# Mutating a minibinder against antibiotic biosynthesis monooxygenase

The starting design is a 67-residue helical minibinder that lays its second helix across the helices, strands and loops of its target, an antibiotic biosynthesis monooxygenase.

Target: MRAMTVVKFKPKPGMEEEFEALYKSLKREFDGLRRMSLVKSTDGGYFGVGEWDSFDHLVAARQAMQDNLDKFRHTLSSFSEDMGVTDAMSGNVAFRWKFDGAVNGQ

Starting binder: SETKEEIVRRYRRKIRRKLRRMRRRLRRALRGAGGEQARDITEKYFDIMRFDVHLMHGQMQIELERA

Co-folded model of the target and the binder:
Amino acid sequence: MRAMTVVKFKPKPGMEEEFEALYKSLKREFDGLRRMSLVKSTDGGYFGVGEWDSFDHLVAARQAMQDNLDKFRHTLSSFSEDMGVTDAMSGNVAFRWKFDGAVNGQ
Amino acid sequence: SETKEEIVRRYRRKIRRKLRRMRRRLRRALRGAGGEQARDITEKYFDIMRFDVHLMHGQMQIELERA
């Protein structure tokens, strides 16, 4: 069963370009990682989206994901005094719809 | 096979052990650290602890659905 994780980031003011560049340069050769995107949120932050073959693959990638974070952690603000620089949610994909990519029913 | 209550208890123990270990590591990492360095170290350990607990909760939910 596919799994997904969403991780929110809040780059320090003026470090957005450096953050994006470092994120783009990350090695993404994790067993079971199928898709990975970085989304610029309309509120000025970002969120990364990963899709995995299973939740177990996501768990197995935990340490490598922490190692990757350390490479760009310096570009990020914390979310609060008692939180770190990331805020994550994950789960199994309950349903997945695939559309043919047509626009206007084409 | 485990009951749902046994699964929850097992994961609560795993989480408690992980948090105790990480808190000890945080205390050691903070020795001699001050100001901005201490803040950076604390933020890193919060990320580690929060993400590890998050994943263990996910694993627990998967096992509960199978039980």

Binder residues 43 to 62 mix polar and hydrophobic contacts along this surface. Mutations always refer to the binder, and each candidate is built on and compared with the best design so far. All structures and effects on binding here are computed, with nothing measured in a lab.

## D52N

Problem: Binder D52 forms a salt bridge with target R62. What happens without its charge?

Solution: The score is essentially unchanged. N52 hydrogen-bonds to R62, which may compensate. D52 stays.

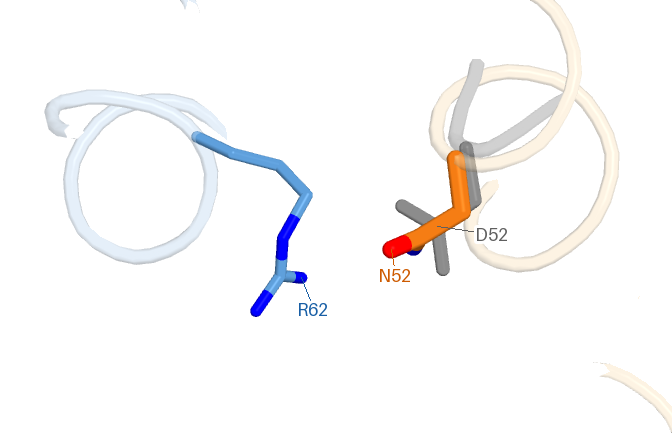
D52N beside target R62, with the old side chain gray, the new one orange and target residues blue. Here and below, any dashes link polar atoms that lie close in one sampled model; some don't hold up in repeat predictions, and the text doesn't count them.

## E43Q, R50L, D52A and G58P

Problem: On the target, E43 hydrogen-bonds to S78, R50 pairs with D87, D52 pairs with R62, and G58 grazes F55. Can all four change?

Solution: The candidate is far inferior by the score and has no reliable pose. Lost salt bridges or a helix-breaking proline could be responsible.

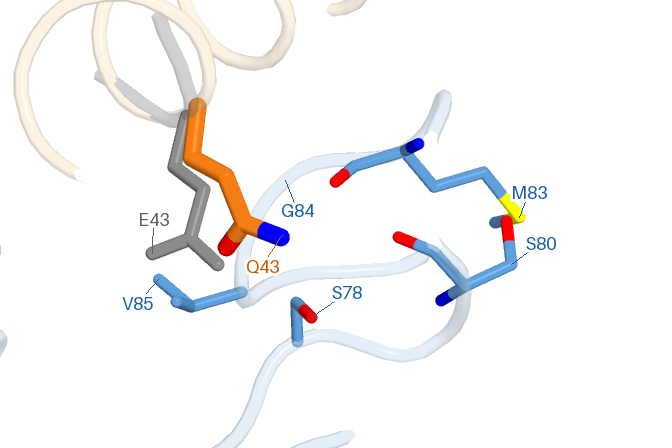
E43Q overlaid on the earlier pose, near target S78, G84 and V85.

## L55K

Problem: Binder L55 nestles among target F55, L58, V59 and R62. Does lysine suit this spot?

Solution: It is expected to hurt badly, and the binder's placement becomes uncertain. A charge probably sits poorly in this largely hydrophobic patch.

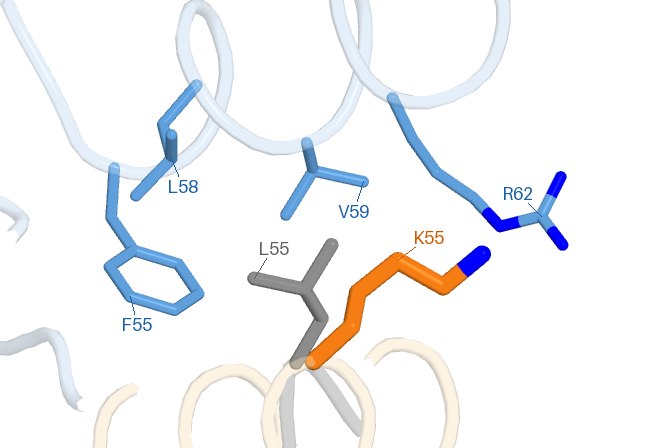
L55K among target F55, L58, V59 and R62.

## E43N, D47S, R50Q and D52E

Problem: E43, R50 and D52 contact target S78, D87 and R62, while D47 pairs with target R73 and hydrogen-bonds to V85 and T86. Will other polar residues serve?

Solution: This set is inferior by the score, with no dependable pose. Serine may be unable to sustain D47's network, though no mutation is isolated.

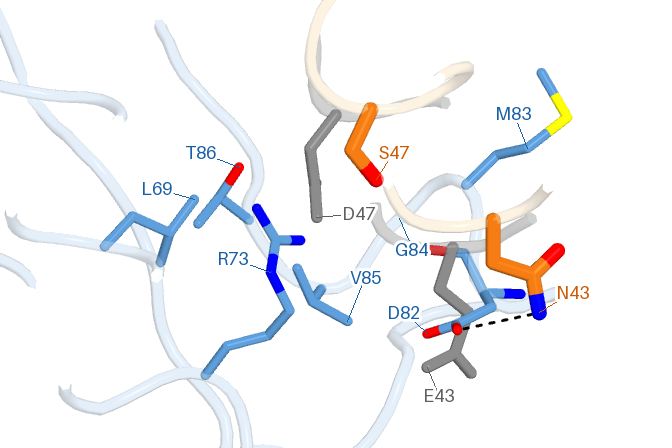
D47S and E43N near target R73, V85 and T86.

## L55I

Problem: How does leucine's isomer fare against target F55, L58, V59 and R62?

Solution: By the score it is far inferior, and no convincing complex emerges. Isoleucine branches nearer the backbone, so shape seems to matter alongside hydrophobicity.

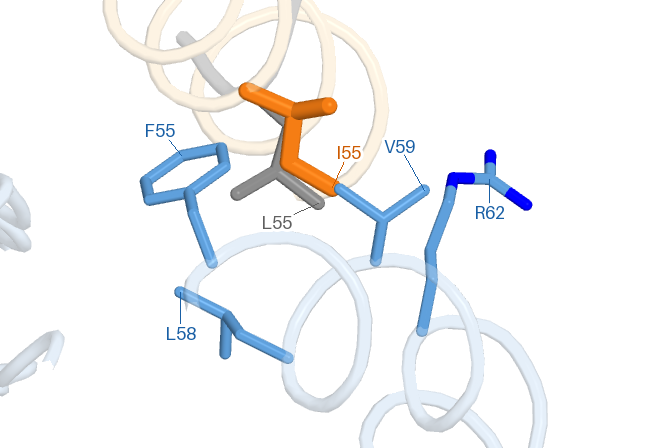
L55I among target F55, L58, V59 and R62.

## E43Q

Problem: E43 hydrogen-bonds to target S78. What does its amide counterpart do alone?

Solution: It is expected to make little difference. Q43 only brushes S78 and nearby target residues, suggesting the bond is dispensable. E43 stays.

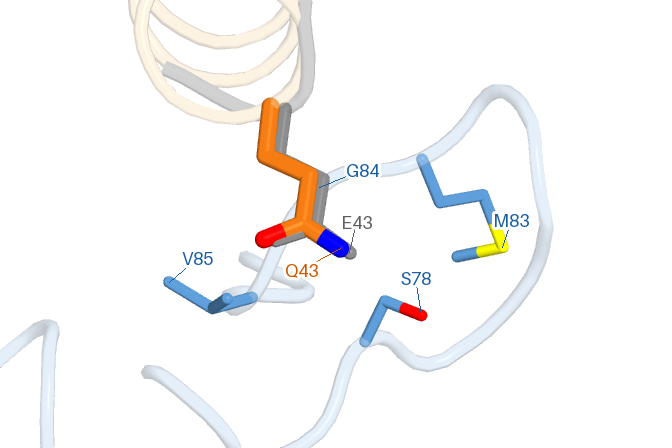
E43Q near target S78, G84 and V85.

## E43T, F46Y, D47I and I62H

Problem: E43 touches target S78, F46 rests on target D82 and M83, D47 pairs with target R73, and I62 meets target F55 and N92. What if all are replaced?

Solution: The changes are expected to hurt greatly, and the pose is unresolved. Isoleucine cannot make D47's polar bonds, one possible cause among several.

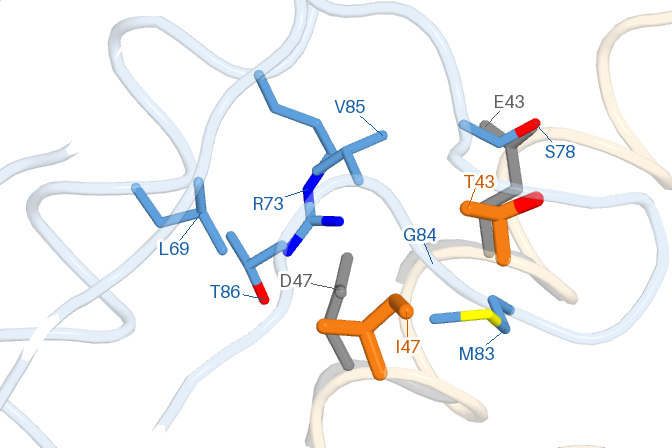
D47I and E43T overlaid on the earlier pose, near target R73, S78 and T86.

## K44R

Problem: K44 forms a salt bridge with target D70 and leans on R73. How does arginine compare?

Solution: Arginine is superior by the score and is carried forward. R44 keeps both contacts and also packs against D70, perhaps thanks to its broad, flat guanidinium group.

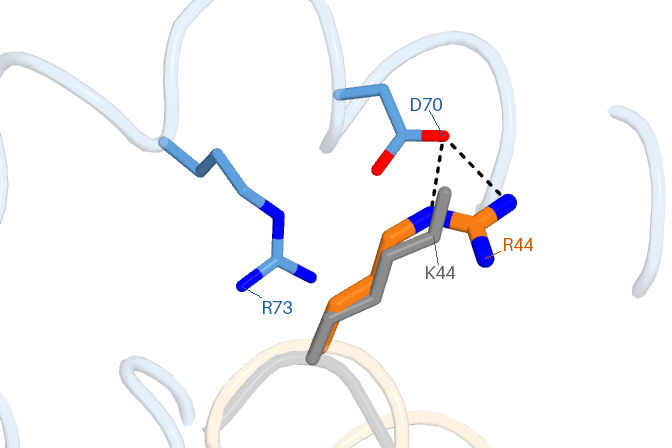
K44R beside target D70 and R73.

## E43R

Problem: What does reversing the charge do to E43, the partner of target S78?

Solution: A large drop in the score marks it as inferior. R43 merely skims target S78 and E81, while binder D47 loses its hold on target L69 and T86. Since glutamine was tolerated, added bulk or positive charge may disturb that neighboring network.

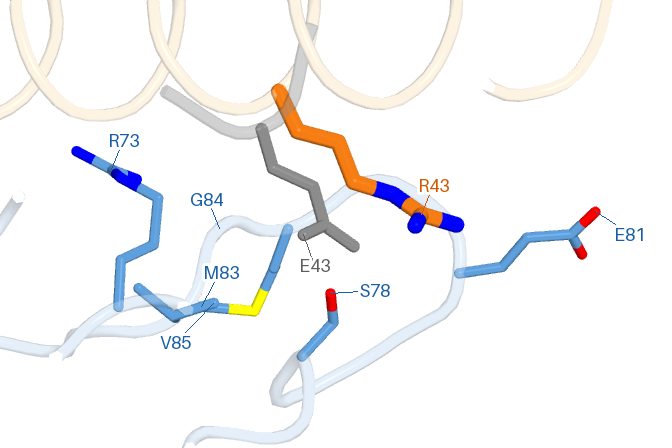
E43R near target R73, S78 and E81.

## E43M, D47E, F51W and I62M

Problem: F51 lies against target R62, M65 and A88, while E43, D47 and I62 meet target S78, R73 and F55. Is there room for these substitutes?

Solution: They are expected to hurt severely, and no trustworthy pose appears. The longer glutamate or bulkier tryptophan might crowd the interface.

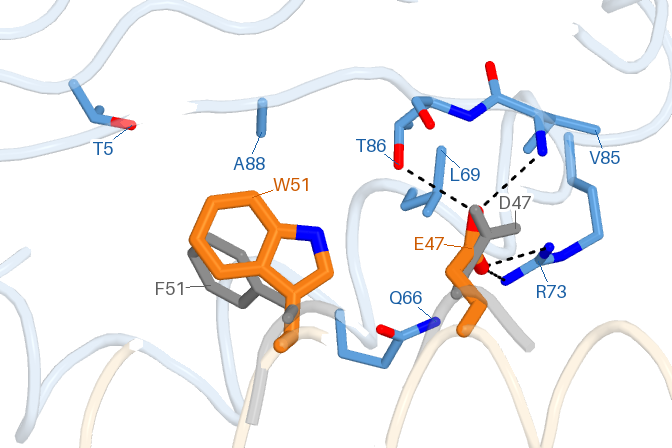
D47E and F51W near target R73, T86 and A88.

## E43M, D47P, H54S and L55I

Problem: H54 hydrogen-bonds to target S90, while E43, D47 and L55 touch target S78, R73 and L58. How does this combination do?

Solution: It proves far inferior by the score, with uncertain docking. L55I was already costly alone, and proline may distort the helix.

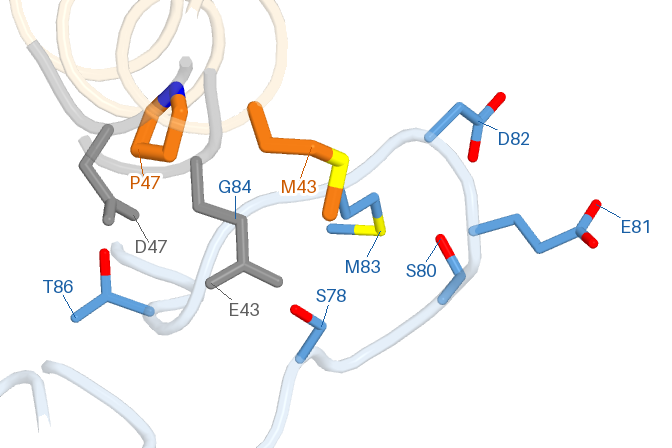
D47P and E43M near target S78, G84 and T86.

## M49I

Problem: Binder M49 has no consistent contact with the target. Does changing it matter?

Solution: The mutation is expected to help and joins the best design so far. I49 makes no lasting contact either, so the contacts leave this gain unexplained.

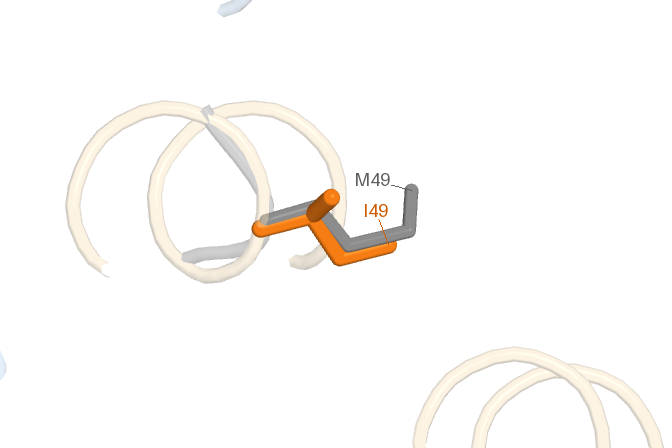
M49I, with no target residue close enough to draw.

## R44Q

Problem: Binder R44 pairs with target D70 but also sits near the positive R73. What does a neutral residue do?

Solution: Glutamine is far inferior by the score and yields no credible pose. Lysine and arginine both pair with D70, so that attraction probably outweighs any repulsion.

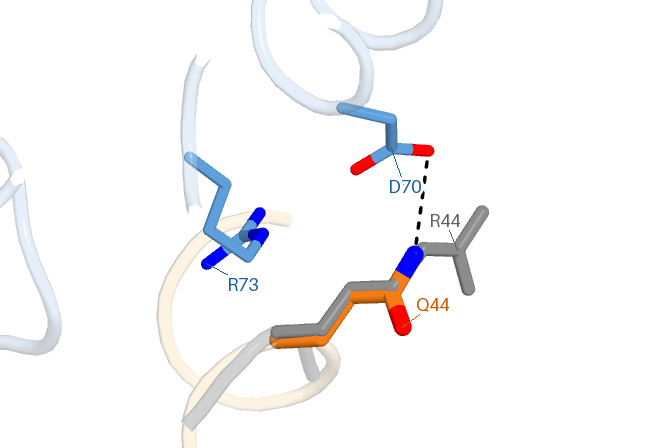
R44Q beside target D70 and R73.

## F46L, D47N, L55S and G58N

Problem: F46 covers target M83, D47 pairs with target R73, and L55 and G58 adjoin target F55. What follows from replacing them together?

Solution: Expect them to hurt considerably; the binder finds no settled position. Losing both D47's charge and L55's hydrophobic bulk is a plausible reason.

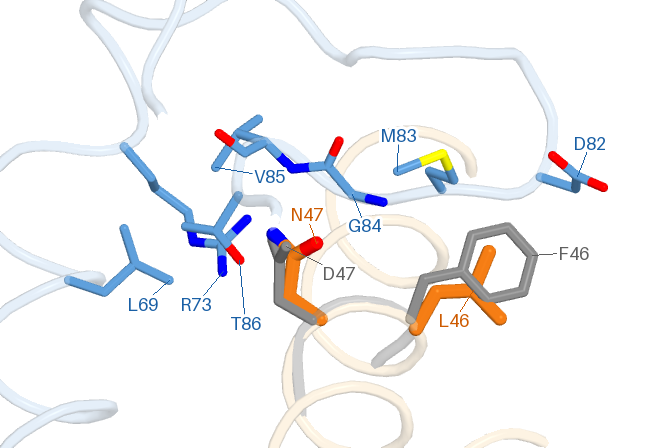
D47N and F46L overlaid on the earlier pose, near target R73, M83 and T86.

## K18Y

Problem: K18, on the binder's first helix, lies near the like-charged target R62. What does tyrosine do here?

Solution: The result is far inferior by the score. Y18 makes no regular target contact, binder F46 loses target D82 and M83, and binder D47 loses target L69. Why the effect travels so far is unclear.

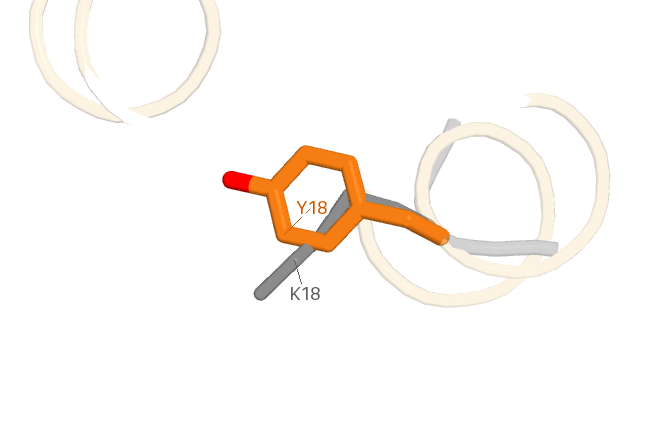
K18Y, with no target residue close enough to draw.

## R25K, F46R, R50S and M56L

Problem: F46 rests on target D82 and M83, and R50 contacts target M83, T86 and D87. Binder R25 and M56 have no stable partners on the target. How does this set fare?

Solution: It is superior by the score, and all four mutations are kept. R46 retains the packing and hydrogen-bonds to the backbone of target E81, while S50, K25 and L56 make no persistent contact. Arginine may suit this acidic loop, but no single mutation can take the credit.

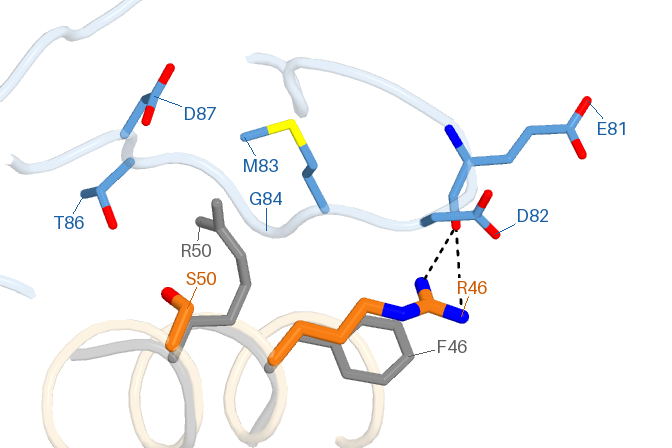
F46R and R50S near target E81, D82, M83 and D87.

## R44Y, D47E, F51L and L55I

Problem: Binder R44 and D47 pair with target D70 and R73, while F51 and L55 flank target R62. Are these replacements compatible?

Solution: They are expected to hurt heavily, leaving the pose in doubt. L55I and removing the charge at position 44 were each costly alone, so either could suffice.

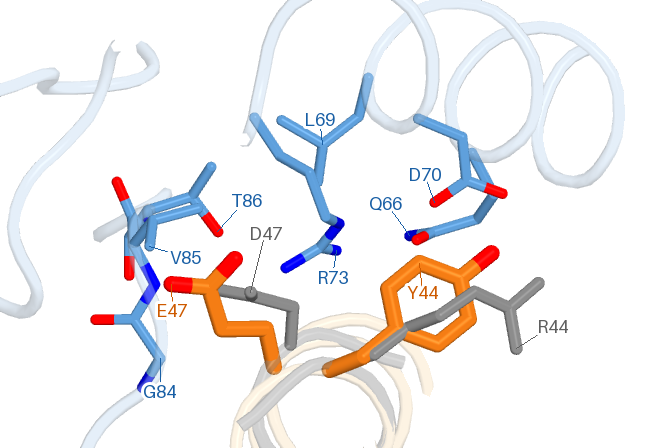
D47E and R44Y overlaid on the earlier pose, near target D70, R73 and T86.

## R44E, R46A, F51M and D52Q

Problem: Binder R44, R46, F51 and D52 engage target D70, E81, M65 and R62, respectively. What happens when all four change?

Solution: The score rates this candidate far inferior. E44 faces the like-charged D70, A46 keeps only target M83, M51 makes just glancing contact, and Q52 loses the salt bridge. Repulsion and thinner packing probably both contribute.

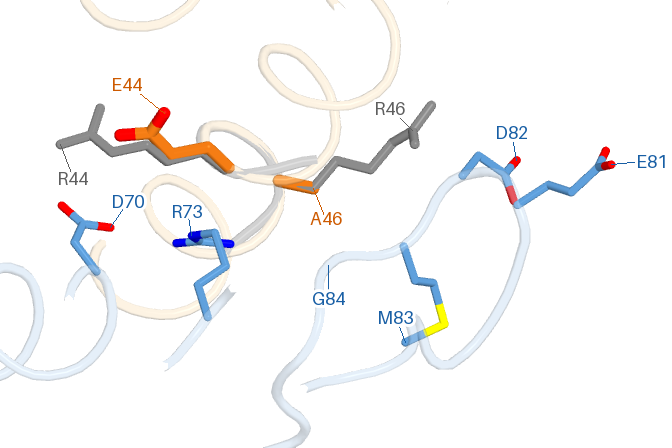
R46A and R44E near target D70, R73 and M83.

## D47Y

Problem: D47 pairs with target R73 and hydrogen-bonds to the backbone of V85 and T86. Can tyrosine stand in?

Solution: This is expected to hurt sharply, and no firm pose is found. A large, neutral ring probably cannot reproduce the compact carboxylate's network.

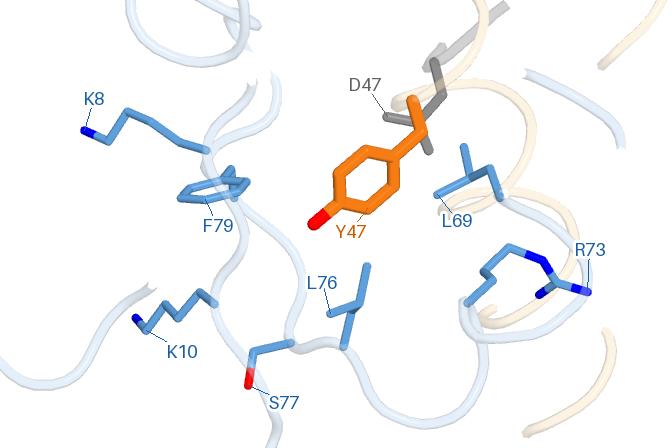
D47Y near target L69, R73 and L76.

## What this target wants

The best design carries R25K, K44R, F46R, M49I, R50S and M56L. It is far superior to the start by the score, with a confidently predicted interface.

Final binder: SETKEEIVRRYRRKIRRKLRRMRRKLRRALRGAGGEQARDITERYRDIISFDVHLLHGQMQIELERA

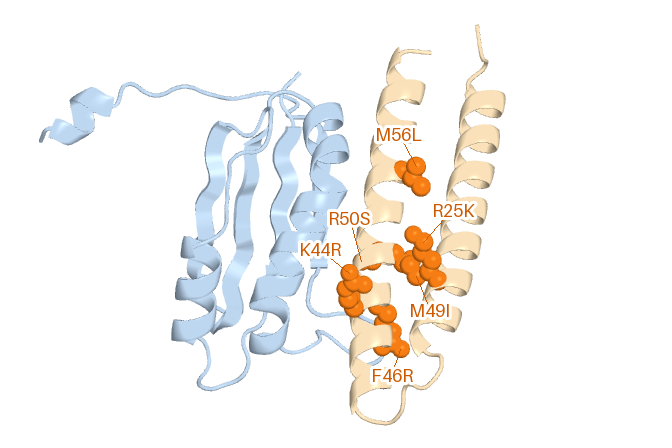
The final complex, with the target pale blue, the binder pale orange and mutated side chains as orange spheres.

The predictions favor a positive residue at binder position 44, preferably arginine, facing target D70. They also favor aspartate at 47 for target R73, V85 and T86, and leucine at 55 for the patch around target F55 and L58. Binder F51, H54, Q59 and I62 extend the interface, though none was changed alone. Isoleucine is preferred over methionine at 49, and arginine at 46 is supported only in combination.

Binder positions 43 and 52 tolerate neutral amides. The predictions argue against arginine at 43, glutamine at 44, tyrosine at 18 or 47, and lysine or even isoleucine at 55.